Target, a Roadblock/LAMTOR2 domain-containing protein from Heterotrichida: MASTMAEIEETMKRLTEPDFILGYAIYSPDAIPIKYKKLEYKQVVQYGALISSLLLRAKTNIRNLDLKPPDTELQTIRIRTLRDTELIISHVNDNFMLVIQQCEGKNKPQADEGKAEEVKEA

Starting design, a 65-residue minibinder: MTEEQKELLEELERMYPNFDEIGENYIKKEVAKGASEEDAKKKAKMMRIIMMLMIRHQRAIRDRN

Backbone model:
Amino acid sequence: MASTMAEIEETMKRLTEPDFILGYAIYSPDAIPIKYKKLEYKQVVQYGALISSLLLRAKTNIRNLDLKPPDTELQTIRIRTLRDTELIISHVNDNFMLVIQQCEGKNKPQADEGKAEEVKEA
Amino acid sequence: MTEEQKELLEELERMYPNFDEIGENYIKKEVAKGASEEDAKKKAKMMRIIMMLMIRHQRAIRDRN
């Protein structure tokens, strides 16, 4: 079965379509937005500058921990803020992506009673 | 090249075994329509990077489960 570029783009759309994804942005190495959804352009530009700085610092700091390779190679940064918002920052070849995920706008954990049940029992 | 980058490339190859051919065909089609070959190549290269980023994100979500 032959795949086309349009089919690959459709797969990318489906991967980012879930409601719990509040928005995402993908950046060039110079922090110039390449692709983004569910965010305003002004936000995307501001986030690029901030996340680029954070990512650079994280890469440097991880290397300065003197861990053994490959533990010196940053893969992903996850930041959990209050109310279950999560920022996930990934990079490949100096390009980077920010995904903002939040359970708050989606039916906050009533659908995950198993996990809420564990928290209540603790 | 990191171990994680190898795994990302392998997963991309599993999803689209002919990914490079898709990119080459895209470039040929765009040039035939009058687009710059340089611009078409940049887009095909960027698509690979975006797919690798998305695979890495999907792994991050999966690892939480």

The site spans a target helix bearing M5, I8, M12 and L15 and strands bearing I26, I88, V92 and M97. The binder has three helices, and the third makes most of the contacts. All structures and effects here are computed, not measured, with each outcome drawn from comparing predicted interfaces.

## Mutant 1

Q: How would N18G+R56W change the predicted interaction with the target?

A: It would weaken it. Binder R56 lies against target Q75 and S90 and hydrogen-bonds to the H91 backbone, a bond tryptophan may be unable to reach. Binder loop residue N18 only grazes the target. The mutant has no reliable placement, so its contacts are unknown.

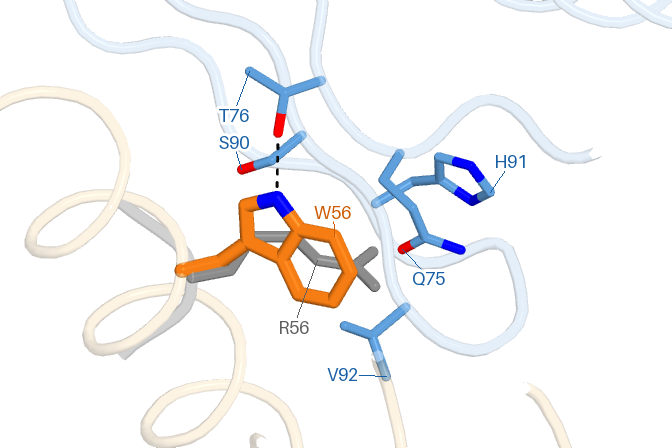
R56W near target Q75, S90 and H91, with the old side chain gray, the new one orange and target residues blue. Each close-up shows one of several predicted models, with close polar atoms joined by dashes; the text goes by what most predictions agree on, which may be fewer bonds.

## Mutant 2

Q: Give a verdict on Y16W+L53W: is predicted binding tighter, looser or the same?

A: Looser. Binder Y16 touches target I8 and hydrogen-bonds to T11, while binder L53 nestles among target S90, H91, V92, F96 and M97. Tryptophan removes the tyrosine hydroxyl and may overfill the leucine's space, though no trustworthy complex emerges to show this.

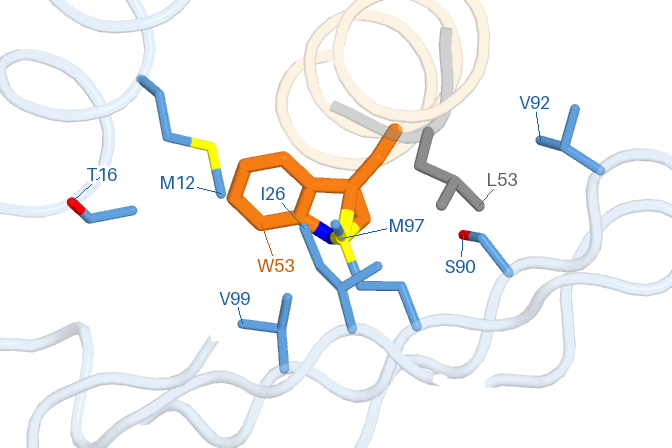
L53W with target I26, S90, V92 and M97.

## Mutant 3

Q: Characterise the predicted binding outcome of T2R+A44M+L53E+I61Y.

A: Impaired binding. Binder T2, A44 and I61 make little or no contact, so suspicion falls on L53E, which would bury a charge beside target V92 and M97. The mutant's position is too uncertain to confirm it.

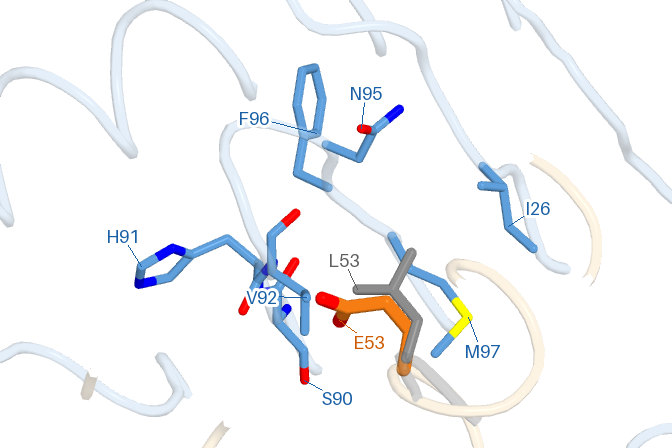
L53E laid onto the earlier design's pose, near target V92, F96 and M97.

## Mutant 4

Q: Is F19A+K43L+L53M a predicted gain, loss or neutral change for binding?

A: A loss, with no dependable docking. Alanine removes the binder ring resting on target I8, and leucine cannot keep binder K43's salt bridge to target E9. Methionine keeps binder position 53 hydrophobic but is more flexible. Any of these could contribute.

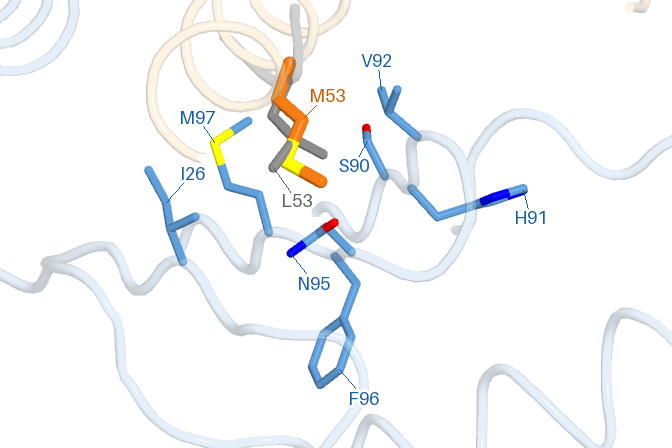
L53M with target S90, V92 and M97.

## Mutant 5

Q: How would I22H+M47Y affect modelled binding?

A: It likely wouldn't change it. In the binder's second helix, H22 keeps target T4 but lets go of S3 and I8. Binder Y47 still covers target M5 and I8, trading contact with M12 for a hydrogen bond to E9. The changes may offset each other, and the starting design stays.

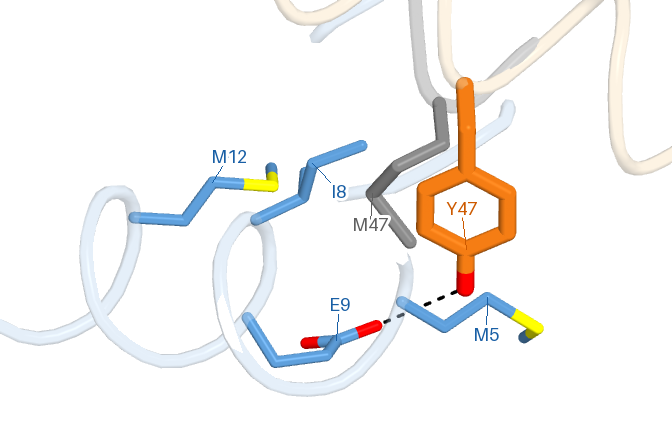
M47Y with target M5, I8, E9 and M12.

## Mutant 6

Q: Is Q5N+A44D+L53F+M54F predicted to bind more tightly, more loosely or the same?

A: More loosely. Binder Q5 hydrogen-bonds to target N93, and asparagine has less reach. A44D adds charge near target M5. Two rings replace binder L53 and M54, the latter lying against target M12, L15, T16, Y24 and M97. Crowding is plausible, but the complex is too uncertain to assign blame.

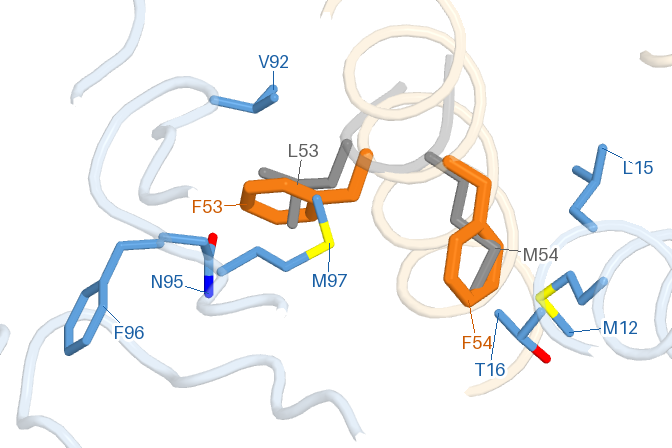
L53F+M54F with target M12, L15, V92 and M97.

## Mutant 7

Q: What binding outcome is predicted for R56Y+H57N+A60Y+R64Y?

A: Impaired binding, without a settled pose. Binder R56 bonds to the target H91 backbone, binder H57 covers target I88, M97 and V99, binder A60's backbone bonds to target R78, and binder R64 pairs with target E86. Three tyrosines and a small polar residue probably fit this stretch poorly.

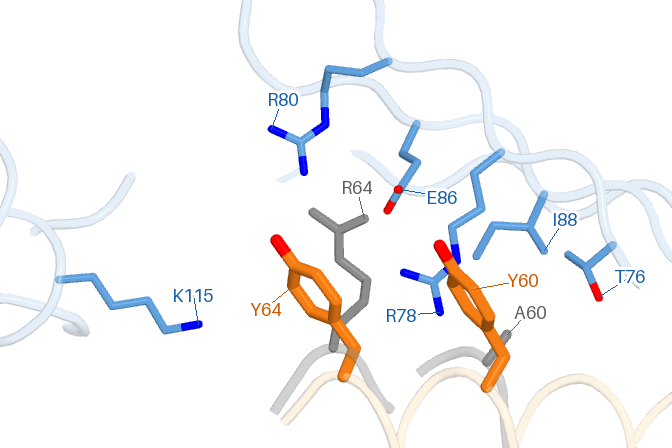
R64Y+A60Y laid onto the earlier design's pose, near target R78, R80 and E86.

## Mutant 8

Q: Label Y16R+F19Q+L53K+M54W as a predicted gain, loss or neutral change.

A: Loss. Charged or polar groups replace both binder rings on target I8 and the leucine beside target V92, while binder position 54 grows much bulkier. These largely nonpolar surfaces presumably disfavor such groups, but no credible arrangement is found.

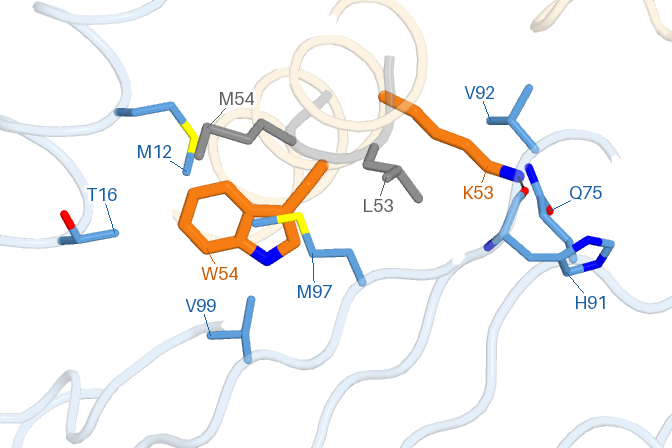
M54W+L53K with target M12, T16, V92 and M97.

## Mutant 9

Q: How would E4H+M51K+L53F+R64M change the computed interaction?

A: It would weaken it. Binder E4 hydrogen-bonds to target Q75, and binder R64 pairs with target E86. Both are replaced, and binder position 53 again takes a ring. M51K would put a charge against target I8 and M12, a likely cost, although the new contacts cannot be trusted.

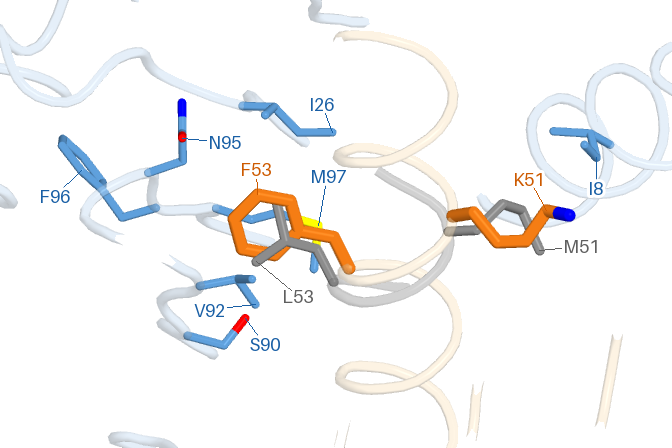
L53F+M51K with target I8, V92 and M97.

## Mutant 10

Q: Give a verdict on M15L+M46K+M54F+Q58L: tighter, looser or the same predicted binding?

A: Tighter. Binder F54 keeps all the methionine's partners and adds target I26. Binder L15 now reaches target I8, binder L58 offers target L15 a nonpolar neighbour, and binder K46 retains target I34. Binder E11 gains a salt bridge to target R14, while binder Q5 and Y16 lose their hydrogen bonds. Fuller hydrophobic packing may explain the gain. All four substitutions carry forward in the best design so far.

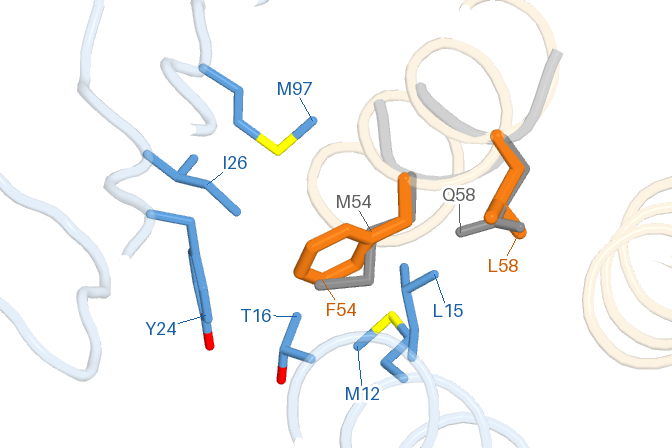
M54F+Q58L with target M12, L15, Y24 and I26.

## Mutant 11

Q: Characterise the expected binding of I22F+M52W+L53Y+R64M.

A: Greatly impaired, with no convincing complex. Binder I22 rests on target T4 and M5, and binder M52 and L53 both meet target V92. All three become large rings, which may not fit, and binder R64's salt bridge to target E86 is removed.

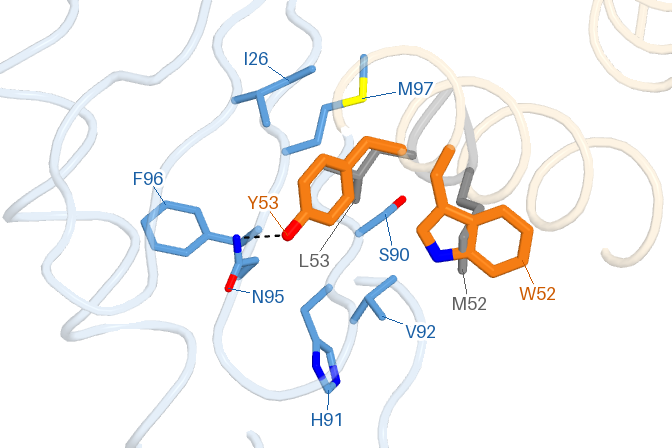
L53Y+M52W with target I26, V92 and M97.

## Mutant 12

Q: Is E4Q+I61L a gain, a loss or neutral for predicted binding?

A: A large gain. Binder E4 has no steady contact by now, whereas Q4 hydrogen-bonds to target E17, perhaps because it is uncharged. Binder L61, like the isoleucine, only brushes target I88 and Q101. Elsewhere binder T2 picks up target F20, and other contacts come and go. These shifts do not fully explain so large an effect. Both substitutions are kept.

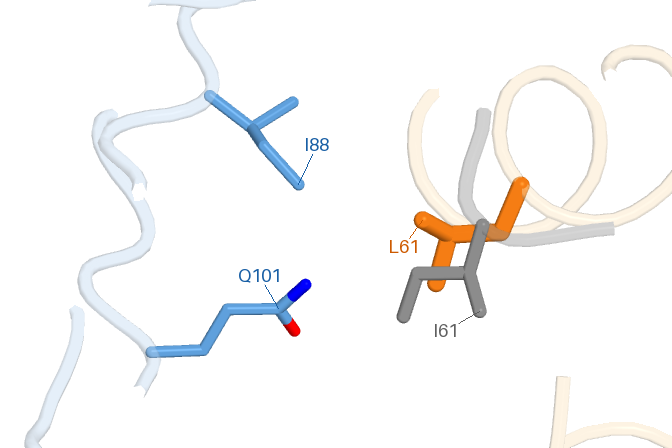
I61L with target I88 and Q101.

## Mutant 13

Q: How would F19W+Y26I+I49Q+M52L alter the predicted interaction?

A: It would weaken it. Binder F19 covers target M5 and I8, but W19 makes no lasting contact. Binder I26 and L52 keep target M5 and V92 respectively, and binder Q49 swaps packing on target N95 for hydrogen bonds to N93 and N95. Those bonds apparently fail to offset the lost nonpolar contact.

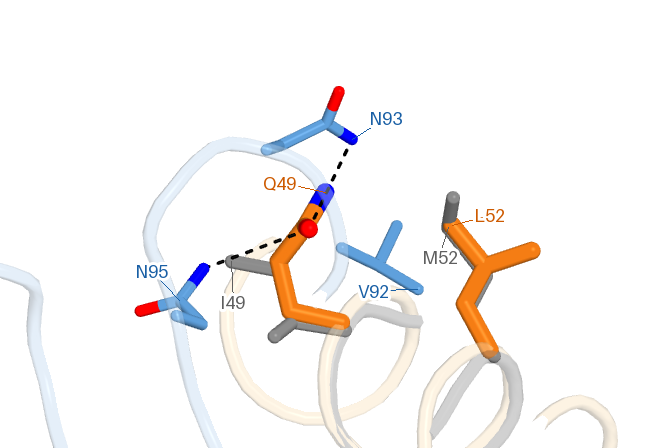
I49Q+M52L with target V92, N93 and N95.

## Mutant 14

Q: Is modelled binding tighter, looser or the same with F19Y+M52Q+H57W?

A: Tighter. Binder H57 touches target I88 and V99. The broader W57 also reaches I21 and M97 and hydrogen-bonds to Q101. Binder Y19 and Q52 keep their predecessors' partners, and binder R14 gains a salt bridge to target E7. Tryptophan is the likeliest contributor, though it is not tested alone. All three join the best design so far.

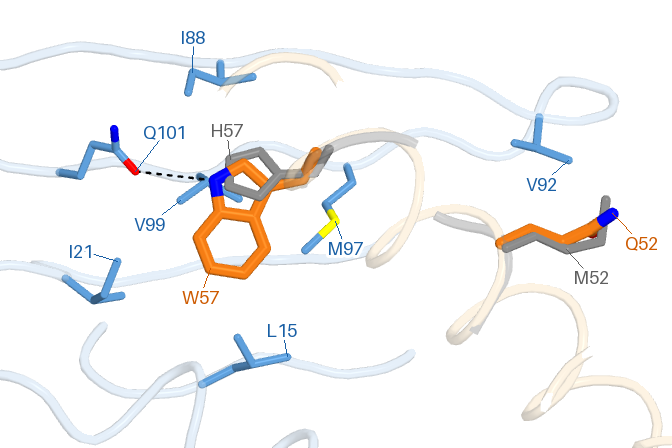
H57W+M52Q with target I21, I88, V92, V99 and Q101.

## Mutant 15

Q: Characterise the computed outcome of I49F+Q52V+L53V+L58F.

A: Essentially unchanged binding. Binder V53 retains target I26, V92 and M97 but loses S90, H91 and F96, and binder V52 scarcely reaches target V92. Binder F49 adds target V92 and binder F58 adds target I21, possibly compensating. The substitutions are not kept.

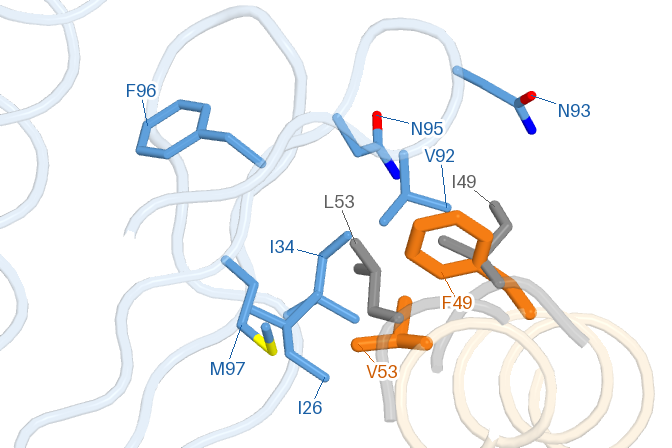
L53V+I49F with target I26, V92, N95 and M97.

## Mutant 16

Q: Label M1N+R14S+Q52L+W57V as gain, loss or neutral for expected binding.

A: Loss. Binder V57 keeps target I88, M97 and V99 and adds S90, but gives up I21 and the Q101 hydrogen bond. Binder S14 loses the salt bridge to target E7. Binder L52 still meets target V92, and position 1 stays out of contact. The two shortened side chains probably account for the decline.

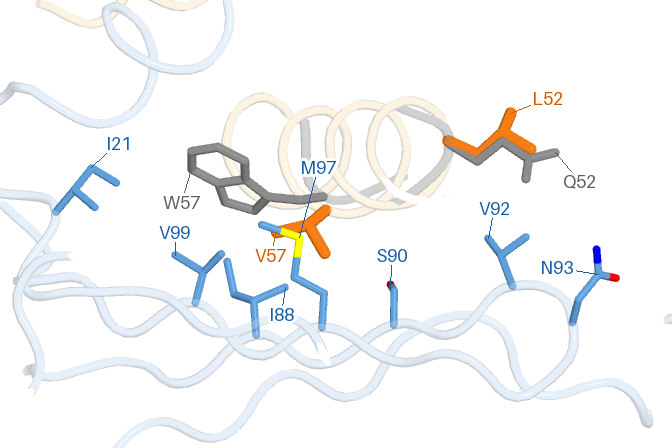
W57V+Q52L with target I21, I88, V92 and M97.

## Mutant 17

Q: How would L15Q+F54M+W57H+L61I change predicted binding?

A: It likely wouldn't change it. Binder M54 loses target T16 and I26, and binder H57 loses target I21, M97 and Q101. Binder Q15 gains a hydrogen bond to target T11, and binder I61 keeps target I88. The contacts don't readily explain the tie, which suggests that neither large ring is indispensable. The best design so far stands.

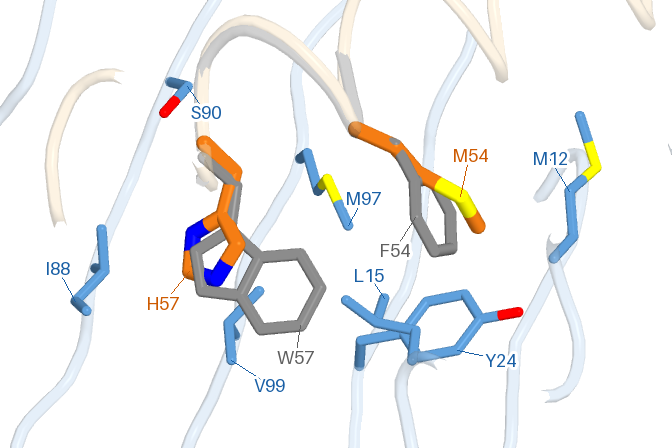
F54M+W57H with target M12, Y24, I88 and M97.

## Mutant 18

Q: Give a verdict on I27V+K45R: is expected binding tighter, looser or the same?

A: About the same. Both binder substitutions are conservative, and neither position holds a steady contact before or after. Binder R14's salt bridge to target E7 disappears, suggesting it matters little alone. Neither substitution is kept.

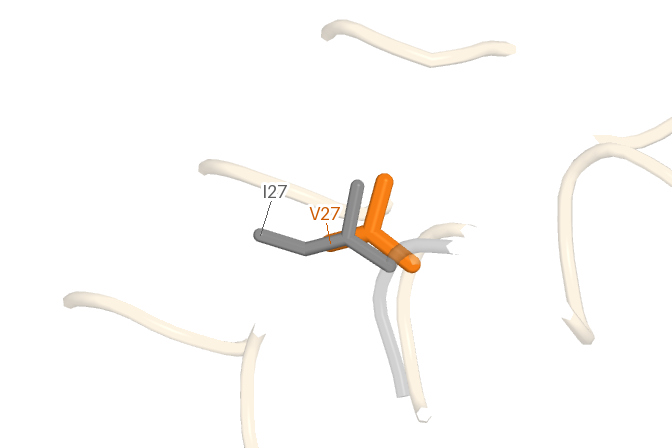
I27V, with no target residue close enough to be drawn.

## Mutant 19

Q: Characterise the predicted binding of Q4Y+Y16E+R64G.

A: Essentially unchanged. Binder Y4 settles against target R14, which Q4 now only skims, and binder position 16 remains out of contact. Binder G64 gives up the salt bridge to target E86 but also removes a positive charge beside target R78 and R80, so the effects may cancel. These substitutions are not kept.

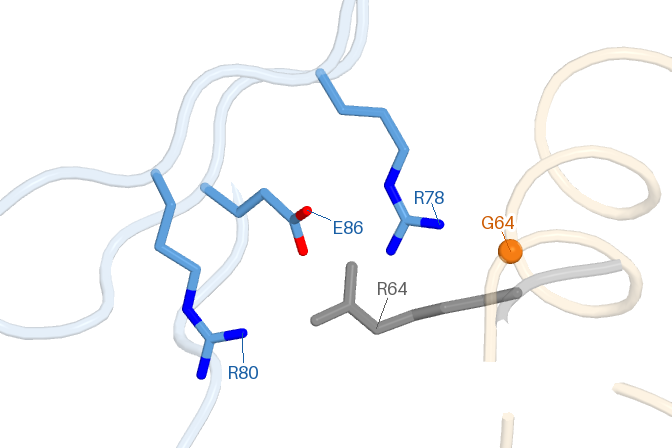
R64G with target R78, R80 and E86.

## The resulting design

Mutant 14 is the best overall. It carries E4Q+M15L+F19Y+M46K+M52Q+M54F+H57W+Q58L+I61L, has a confidently modelled interface, and is predicted to bind far better than the start.

Final sequence: MTEQQKELLEELERLYPNYDEIGENYIKKEVAKGASEEDAKKKAKKMRIIMQLFIRWLRALRDRN

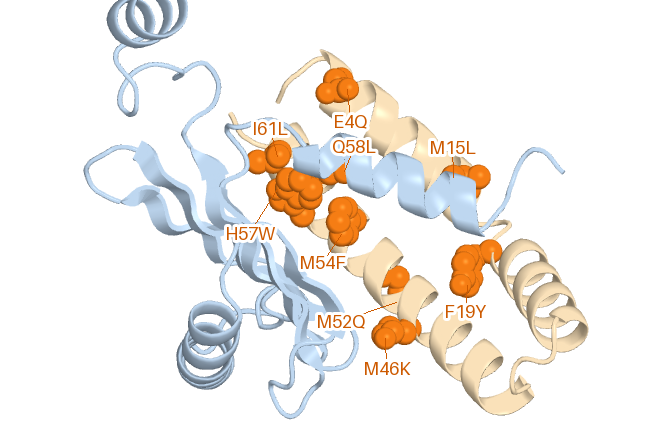
The whole final complex, with the target pale blue, the binder pale orange and side chains that differ from the start as orange spheres.

The predictions favor a hydrophobic face on the binder's third helix. Binder M47, I50 and M51 cover target M12 and its neighbours. Binder position 53, against target I26, V92 and M97, appears to suit a branched aliphatic residue: leucine, or valine in one combination. Every mutant with a ring, a charge or methionine there fares worse, though always alongside other substitutions. Binder F54 and W57 give broad coverage of the target's helix and strands, but methionine and histidine can serve in combination.

Around this core, the predictions favor phenylalanine or tyrosine at binder position 19, over target M5 and I8, leucines at binder positions 15 and 58, and retaining binder R56 for its bond to the target H91 backbone. Glutamine at binder position 4 and leucine at 61 bring the largest predicted gain as a pair, while peripheral salt bridges seem negotiable. The changes to avoid are charges in the hydrophobic core, extra bulk at binder position 53, and substitutions that pull binder position 19 off the target's helix.